# A helical minibinder for 5-formyltetrahydrofolate cyclo-ligase

The starting design is a three-helix minibinder of 63 residues that lays its first helix across 5-formyltetrahydrofolate cyclo-ligase from Petrotogaceae. Binding has not been measured; every structure and outcome here is a computed prediction.

Target sequence: MTKEEIRREILKKRINLKPQFYEQYSKEIIKKVLLILQDLDYKSIALYYPIKNEVNTLPLIEKLLKESKEVYLPKLIGKKMFMSRLHSLDLLKANKYKIPEPINNDFSSQIDIYIIPAIAYDLRKYRIGYGGGYYDNYFIENKKTLLIGIIFDFQLVNYFEENENDIKVDIVITEKRIIQ

Starting design: MMSKSELEQQIFVKFYFVVYAVSDEVQQILEPLFFKVMDSGDIEQLEEFLDLLKRIDEEQDRR

Predicted starting complex, target first:
Amino acid sequence: MTKEEIRREILKKRINLKPQFYEQYSKEIIKKVLLILQDLDYKSIALYYPIKNEVNTLPLIEKLLKESKEVYLPKLIGKKMFMSRLHSLDLLKANKYKIPEPINNDFSSQIDIYIIPAIAYDLRKYRIGYGGGYYDNYFIENKKTLLIGIIFDFQLVNYFEENENDIKVDIVITEKRIIQ
Amino acid sequence: MMSKSELEQQIFVKFYFVVYAVSDEVQQILEPLFFKVMDSGDIEQLEEFLDLLKRIDEEQDRR
């Protein structure tokens, strides 16, 4: 299958994921993420605001804020993506795509852990993104520290032919598995 | 000019962001149409759908 065929097929499955399983699997994934994080020494972490049935990160974001971690979310300015400091889930403003972003421009390039979204990963942990290149371009200018990919298990594929610029993450987590 | 693969990639990324921003009624029309057009592999339908997505994106810029 080509990357475009994988994107189309996986998005169809994710859109049709029933709400009860979306919530159940998201909880299981966040539980596994928390187990990994508890063994790490870190101050700063970048996540994402979930859209289109992406794994529900909102409970994790709230927990990290309560633990006084420095939390960052993506903010788009022009055609570039920055990681902007989030102080509270109340301090978000929707962009033109109605994606919530932090209201400030307090950007950082010194982020210890990234939890990033994807359409798919293969078993080698290579990422298929949404085709816009935002994370790919971000990591040209910013250090790849610890990259954790979270997807539902049906978004895991055996293999695809990667490009030289495709991102490989350090850990992939599904409701069923942790791939390190 | 543009290959089928390039059309498919532009349609996917444009659809992904546009469909999140539109009303539920419009989303219910666009989602089935996206899959139908992408499964057809018809270059003319792909080009027409990309043009539709671009127009919707431009309408959102004017709000």

On binder helix 1, Phe12 and Tyr16 both rest against target Leu11 and Tyr130, while Phe17, Tyr20 and Ala21 meet the target's stretch from Tyr97 to Ile99. Helix 2 leans on the target helix bearing Arg8, Lys12 and Ile15, and helix 3 pairs two aspartates with target Lys96.

Each candidate is made from, and compared with, the working design, the best one so far. Target residues are labelled as such; all others belong to the binder.

## 1. p.Val13Ser/p.Ala21Gly

This candidate is predicted to bind better than the starting design. Val13 only rests against target Gly131 and Gly132, whereas Ser13 hydrogen-bonds to the latter's backbone. Ala21 touches target Tyr97 and Lys98; Gly21 instead forms a backbone-to-backbone hydrogen bond with that tyrosine. Small residues plausibly allow a closer approach to exposed main chain, though neither replacement is tested alone. The candidate becomes the working design.

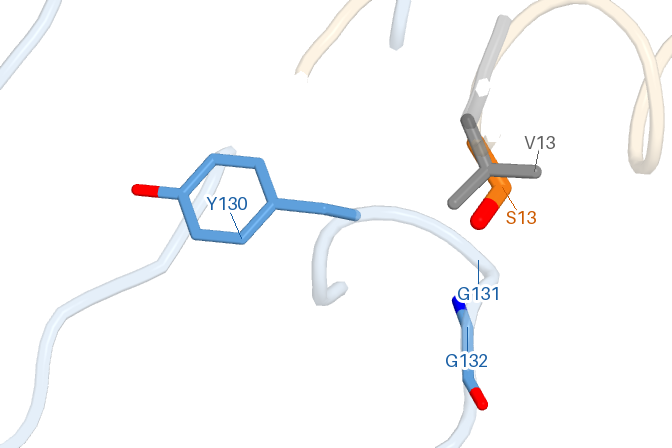
p.Val13Ser beside target Tyr130, Gly131 and Gly132, with the old side chain gray, the new one orange and target residues blue. Here and below, any dashes link polar atoms that lie close in one sampled model; the text follows the consensus of the predictions, so the two can differ.

## 2. p.Phe12His/p.Ser13Tyr/p.Asp61Glu

The predicted effect is strongly negative, and the working design stands. The candidate cannot be placed reliably, so only the old contacts offer clues. Phe12 sits among target Arg7, Leu11, Ile119 and Tyr130, a largely nonpolar setting that may suit histidine poorly. Tyrosine may crowd the target glycines beside Ser13, while Glu61 keeps the charge that pairs Asp61 with target Lys96.

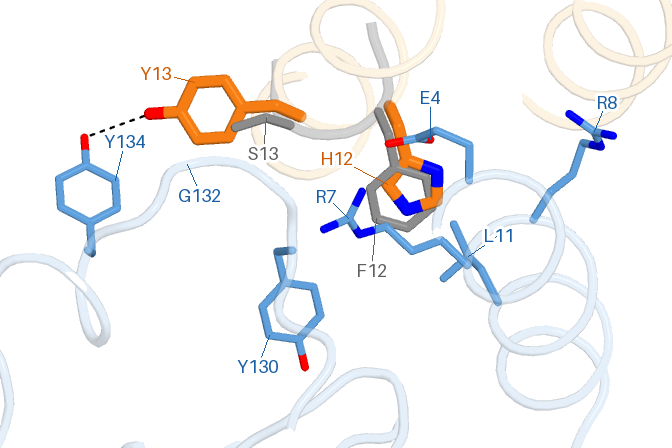
p.Phe12His/p.Ser13Tyr among target residues including Arg7, Leu11, Tyr130 and Gly132.

## 3. p.Tyr20Asn

This single replacement is predicted to strengthen binding and is carried forward. Tyr20 lies against target Ile51, Lys98 and Ile99. Asn20 keeps only the first of these contacts but hydrogen-bonds to the backbone of target Tyr97. Elsewhere, Phe17 reaches target Tyr130 and Gln60 reaches target Lys96. A short amide that satisfies main chain appears to be worth more here than a broad ring.

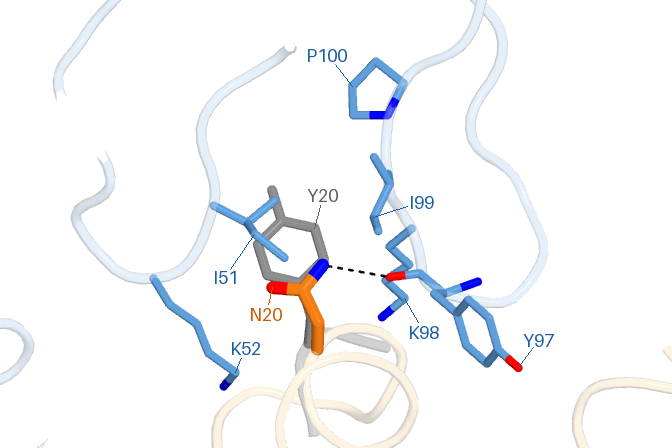
p.Tyr20Asn with target Ile51, Lys52 and Tyr97 through Pro100.

## 4. p.Ser5Glu/p.Glu31Gln/p.Asp42Thr

The candidate scores about level with the working design and is not adopted. Residue 5 still only grazes target Glu4, Gln31 meets target Ile15 as Glu31 does, and residue 42 has no lasting partner on the target in either form. These peripheral positions seem tolerant of changes in charge.

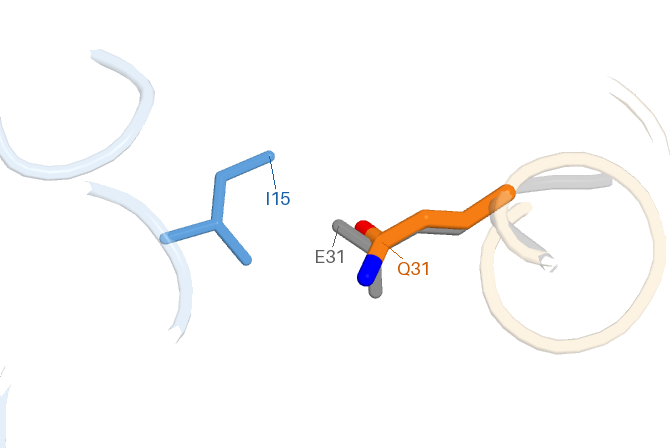
p.Glu31Gln next to target Ile15.

## 5. p.Glu8Lys/p.Tyr16Trp/p.Glu31Asp

In silico, this combination underperforms by a wide margin and is dropped. Tyr16 hydrogen-bonds to target Arg14, Glu54 and Tyr130; tryptophan fills the same site but, lacking the hydroxyl, makes none of those bonds. Lys8 turns a salt bridge with target Arg8 into a meeting of like charges, and the shorter Asp31 loses target Ile15. Gln9 also lets go of target Gly131. Any of these losses could contribute.

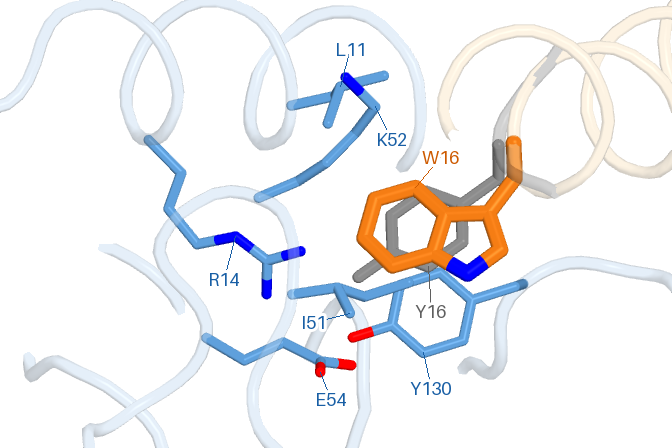
p.Tyr16Trp amid target Leu11, Arg14, Ile51, Lys52, Glu54 and Tyr130.

## 6. p.Phe12Gln/p.Gly21Glu

The candidate is predicted to bind far worse, so neither replacement is kept. Its position on the target is too uncertain for new contacts to be read. Glutamine puts a polar amide where Phe12 meets target Leu11 and Ile119, and glutamate adds a side chain where Gly21 bonds to the backbone of target Tyr97. Either could unseat helix 1.

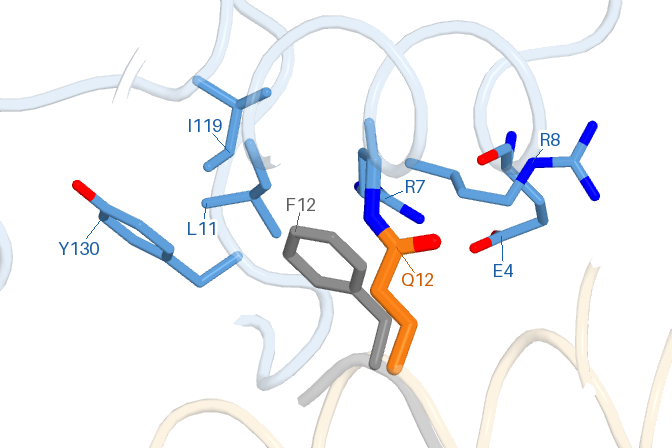
p.Phe12Gln with target residues including Arg7, Leu11, Ile119 and Tyr130.

## 7. p.Asn20Asp/p.Asp57Glu

This pair scores far below the working design and is set aside. Asp20 forms a salt bridge with target Lys52, but both it and Gly21 lose their hydrogen bonds to the backbone of target Tyr97. Glu57 retains the bonds that Asp57 makes with target Lys96 and Tyr97. Position 20 is thus the likelier cause, though unproven: a carboxylate cannot donate a hydrogen bond as an amide can.

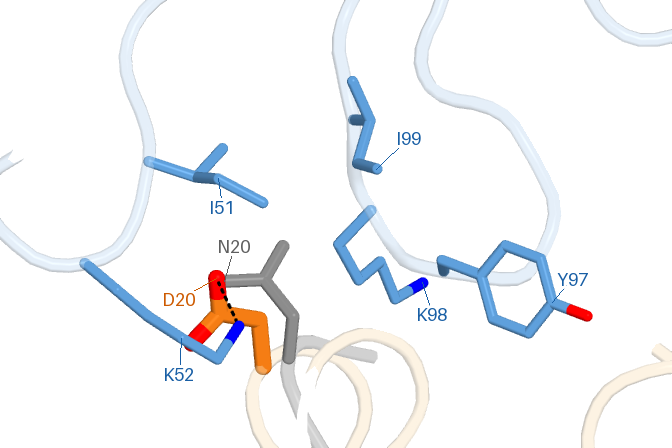
p.Asn20Asp with target Ile51, Lys52 and Tyr97 through Ile99.

## 8. p.Phe12Gln/p.Asn20Thr

These replacements are predicted to weaken binding greatly and are discarded. Gln12 hydrogen-bonds to the backbone of target Glu4, giving up the ring's contacts with target Leu11, Ile119 and Tyr130, and Gln9 loses target Gly131. Thr20 keeps the bond to target Tyr97 while trading target Ile51 for Lys52. The vacated nonpolar pocket is a plausible cause, although threonine may add to the cost.

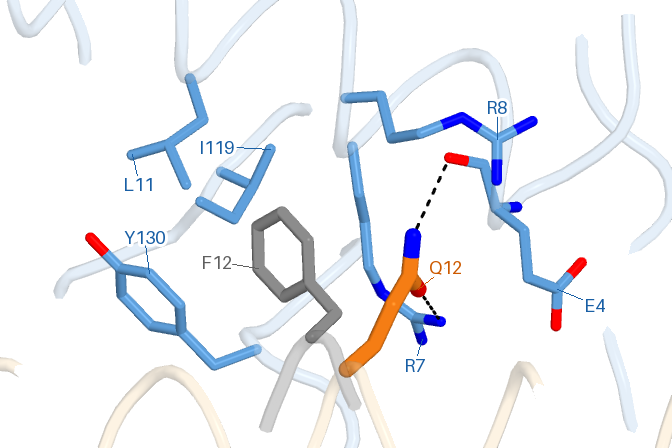
p.Phe12Gln with target Glu4, Arg7, Arg8, Leu11, Ile119 and Tyr130.

## 9. p.Glu8Arg/p.Gly21Gln/p.Phe35Met

A large negative effect is predicted, leaving the working design unchanged. No dependable binding arrangement emerges. Arginine reverses the charge that pairs Glu8 with target Arg8, glutamine may obstruct the close approach to target Tyr97, and methionine removes the ring lying on target Arg8 and Lys12. Their shares cannot be separated.

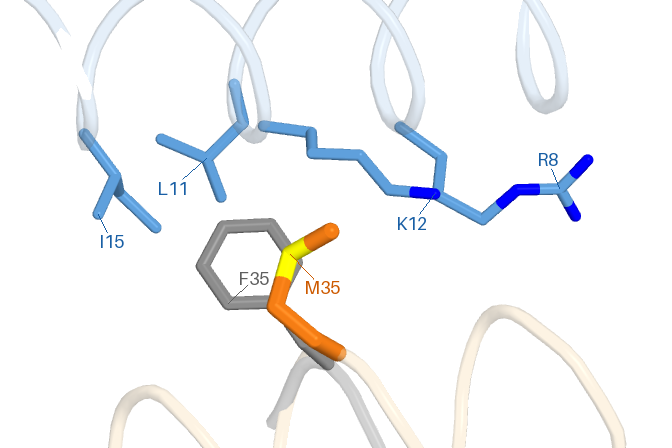
p.Phe35Met beside target Arg8, Leu11, Lys12 and Ile15.

## 10. p.Gly21Tyr/p.Val22Gln/p.Phe35Glu

This candidate heavily underperforms in silico and goes no further. Tyr21 touches target Tyr97 and Lys98 but forfeits glycine's backbone hydrogen bond, and Gln22 loses valine's faint contact with target Lys98. Glu35 gains a salt bridge with target Arg8 as Glu8 loses its own, and Tyr16 no longer bonds to target Glu54. Bulk at position 21 may be shifting the whole helix.

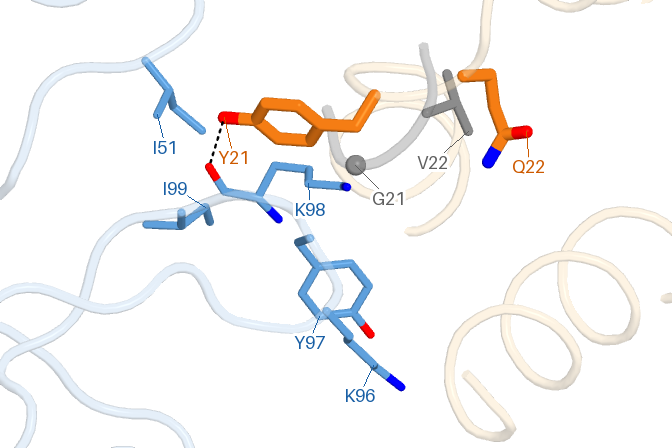
p.Gly21Tyr/p.Val22Gln with target Ile51 and Lys96 through Ile99.

## 11. p.Glu8Lys/p.Gln9Lys

With two new lysines, the candidate is predicted to bind much worse and is rejected. Its placement is unresolved. In the working design, Glu8 pairs with target Arg8 and Gln9 hydrogen-bonds to the backbone of target Gly131. Lysines could disrupt both interactions while adding positive charge beside an already basic target helix.

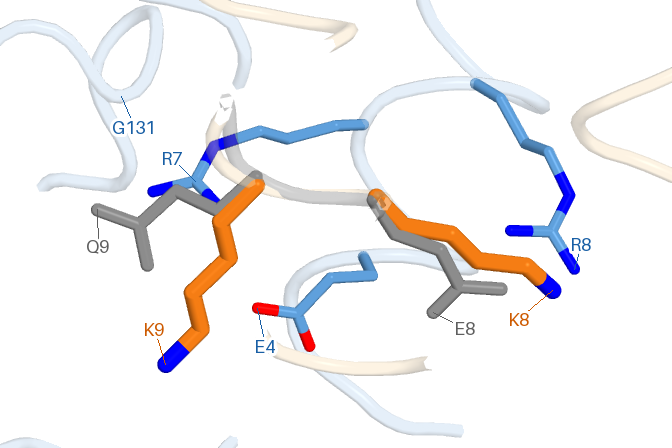
p.Glu8Lys/p.Gln9Lys, laid onto the working design's pose, with target Glu4, Arg7, Arg8 and Gly131.

## 12. p.Gln9Leu/p.Gly21Glu/p.Glu31Asp

The trio scores far below the working design, which stays in place. Again the modelled complex is too uncertain to interpret. Leucine has no side-chain amide to bond with target Gly131, glutamate may crowd target Tyr97, and aspartate may fall short of target Ile15, as in candidate 5.

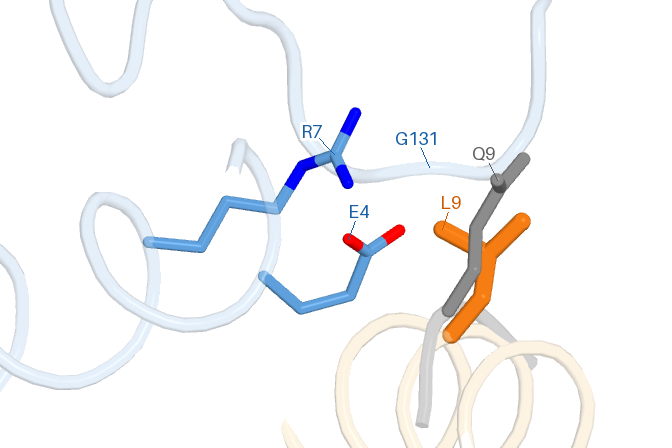
p.Gln9Leu near target Glu4, Arg7 and Gly131.

## 13. p.Phe12Ile/p.Ser13Gln

Binding is predicted to weaken sharply, and the pair is not retained. Of phenylalanine's partners, Ile12 keeps only target Arg7. Gln13 touches target Gly131 and Gly132 without serine's hydrogen bond, and Phe15 and Tyr16 both lose target Leu11. Hydrophobicity alone may be insufficient at position 12, although the larger residue 13 could also displace the helix.

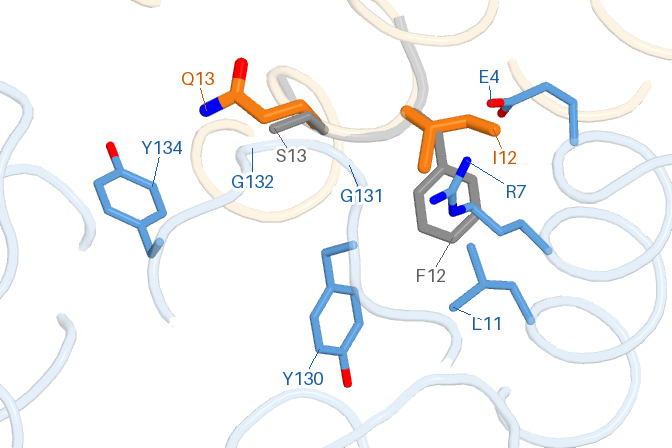
p.Phe12Ile/p.Ser13Gln with target residues including Arg7, Leu11, Gly131 and Gly132.

## 14. p.Val19Ser/p.Ser23Glu/p.Gln60Leu

This candidate outperforms the working design in silico and takes its place. Val19 has no persistent partner on the target, whereas Ser19 hydrogen-bonds to target Lys52. Leu60 extends glutamine's contact with target Lys96 to target Tyr97, which Asp57 now also rests against. Residue 23 merely brushes target Lys98 in both forms. The added contacts presumably outweigh the loss of those between Phe17 and target Tyr130 and between Val18 and target Tyr97, but no single replacement can be credited.

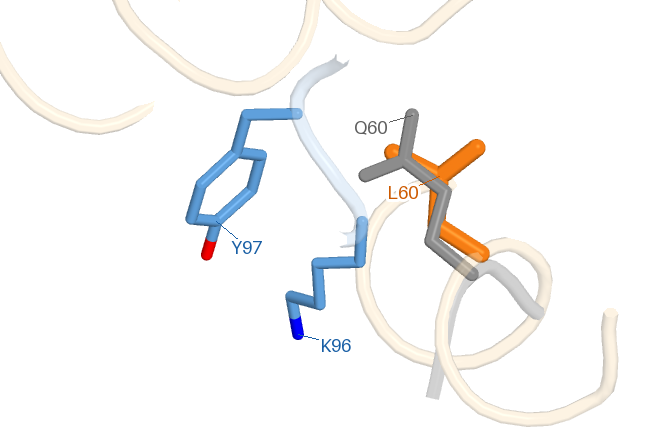
p.Gln60Leu beside target Lys96 and Tyr97.

## 15. p.Phe35Met/p.Met38Glu/p.Asp39Glu

The predicted effect is negative, and the working design is kept. Met35 retains target Arg8 and Lys12 but misses target Ile15. Glu38 gains a salt bridge with target Arg8, while Glu39 loses the one Asp39 makes. The ion pair is thus only relocated while nonpolar contact shrinks, which may explain the decline.

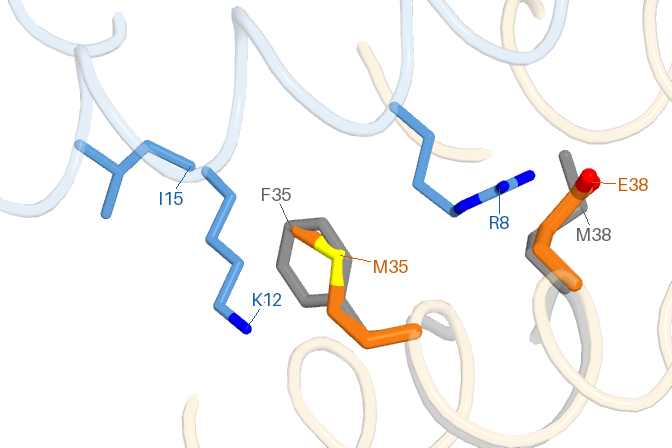
p.Phe35Met/p.Met38Glu with target Arg8, Lys12 and Ile15.

## 16. p.Phe17Leu/p.Glu31Leu/p.Asp61Ser

The predicted effect is roughly neutral, and the candidate is not adopted. Leu17 keeps target Tyr97 and Tyr134 but loses target Ile99, Leu31 still meets target Ile15, and Ser61 exchanges a salt bridge with target Lys96 for a hydrogen bond. Ser13 also loses its bond to target Gly132, and Phe35 its contact with target Ile15. The contacts do not explain why these losses cost so little.

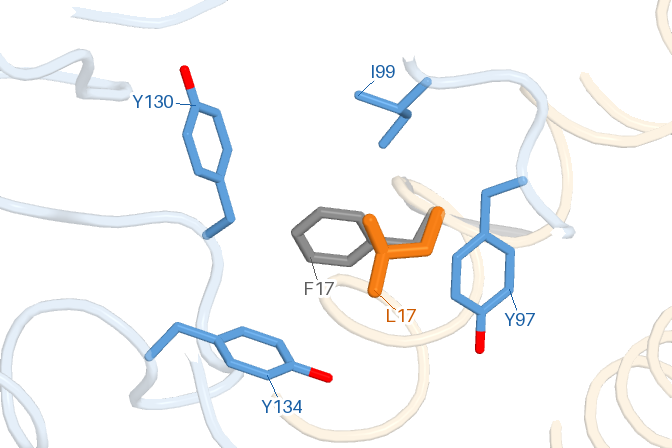
p.Phe17Leu among target Tyr97, Ile99, Tyr130 and Tyr134.

## The resulting design

Candidate 14 is the best overall. It carries p.Val13Ser/p.Val19Ser/p.Tyr20Asn/p.Ala21Gly/p.Ser23Glu/p.Gln60Leu and is predicted to bind far better than the starting design, through a confidently modelled interface.

Final sequence: MMSKSELEQQIFSKFYFVSNGVEDEVQQILEPLFFKVMDSGDIEQLEEFLDLLKRIDEELDRR

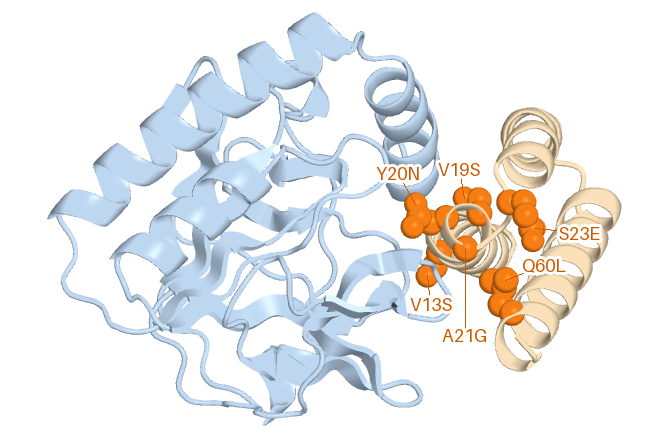
The final complex, with the target pale blue, the binder pale orange and side chains that differ from the start as orange spheres.

## What the predictions favor

Helix 1 carries the interface. The predictions favor phenylalanine at position 12, against target Leu11, Ile119 and Tyr130, and tyrosine at 16, hydrogen-bonded to target Arg14, Glu54 and Tyr130. Around these rings they favor residues that bond to exposed main chain: Gln9 and Ser13 at target Gly131 and Gly132, and Asn20 and Gly21 at target Tyr97. Only the benefit of Asn20 is isolated; the other preferences are inferred from combined replacements.

At the margins, the favored design offers a small hydroxyl at 19 to target Lys52, an aromatic ring at 35 and an acid at 39 to the target's basic helix, and leucine at 60, flanked by acids, to target Lys96 and Tyr97. Positions 5, 17, 31, 42 and 61 accept some variation.

The changes to avoid are those found in the weakest candidates: loss of Phe12 or of the Tyr16 hydroxyl, large side chains at 13 or 21, a carboxylate at 20, loss of the amide at 9, and positive charge at 8 or 9. A new salt bridge does not appear to repay the loss of backbone hydrogen bonds on this target.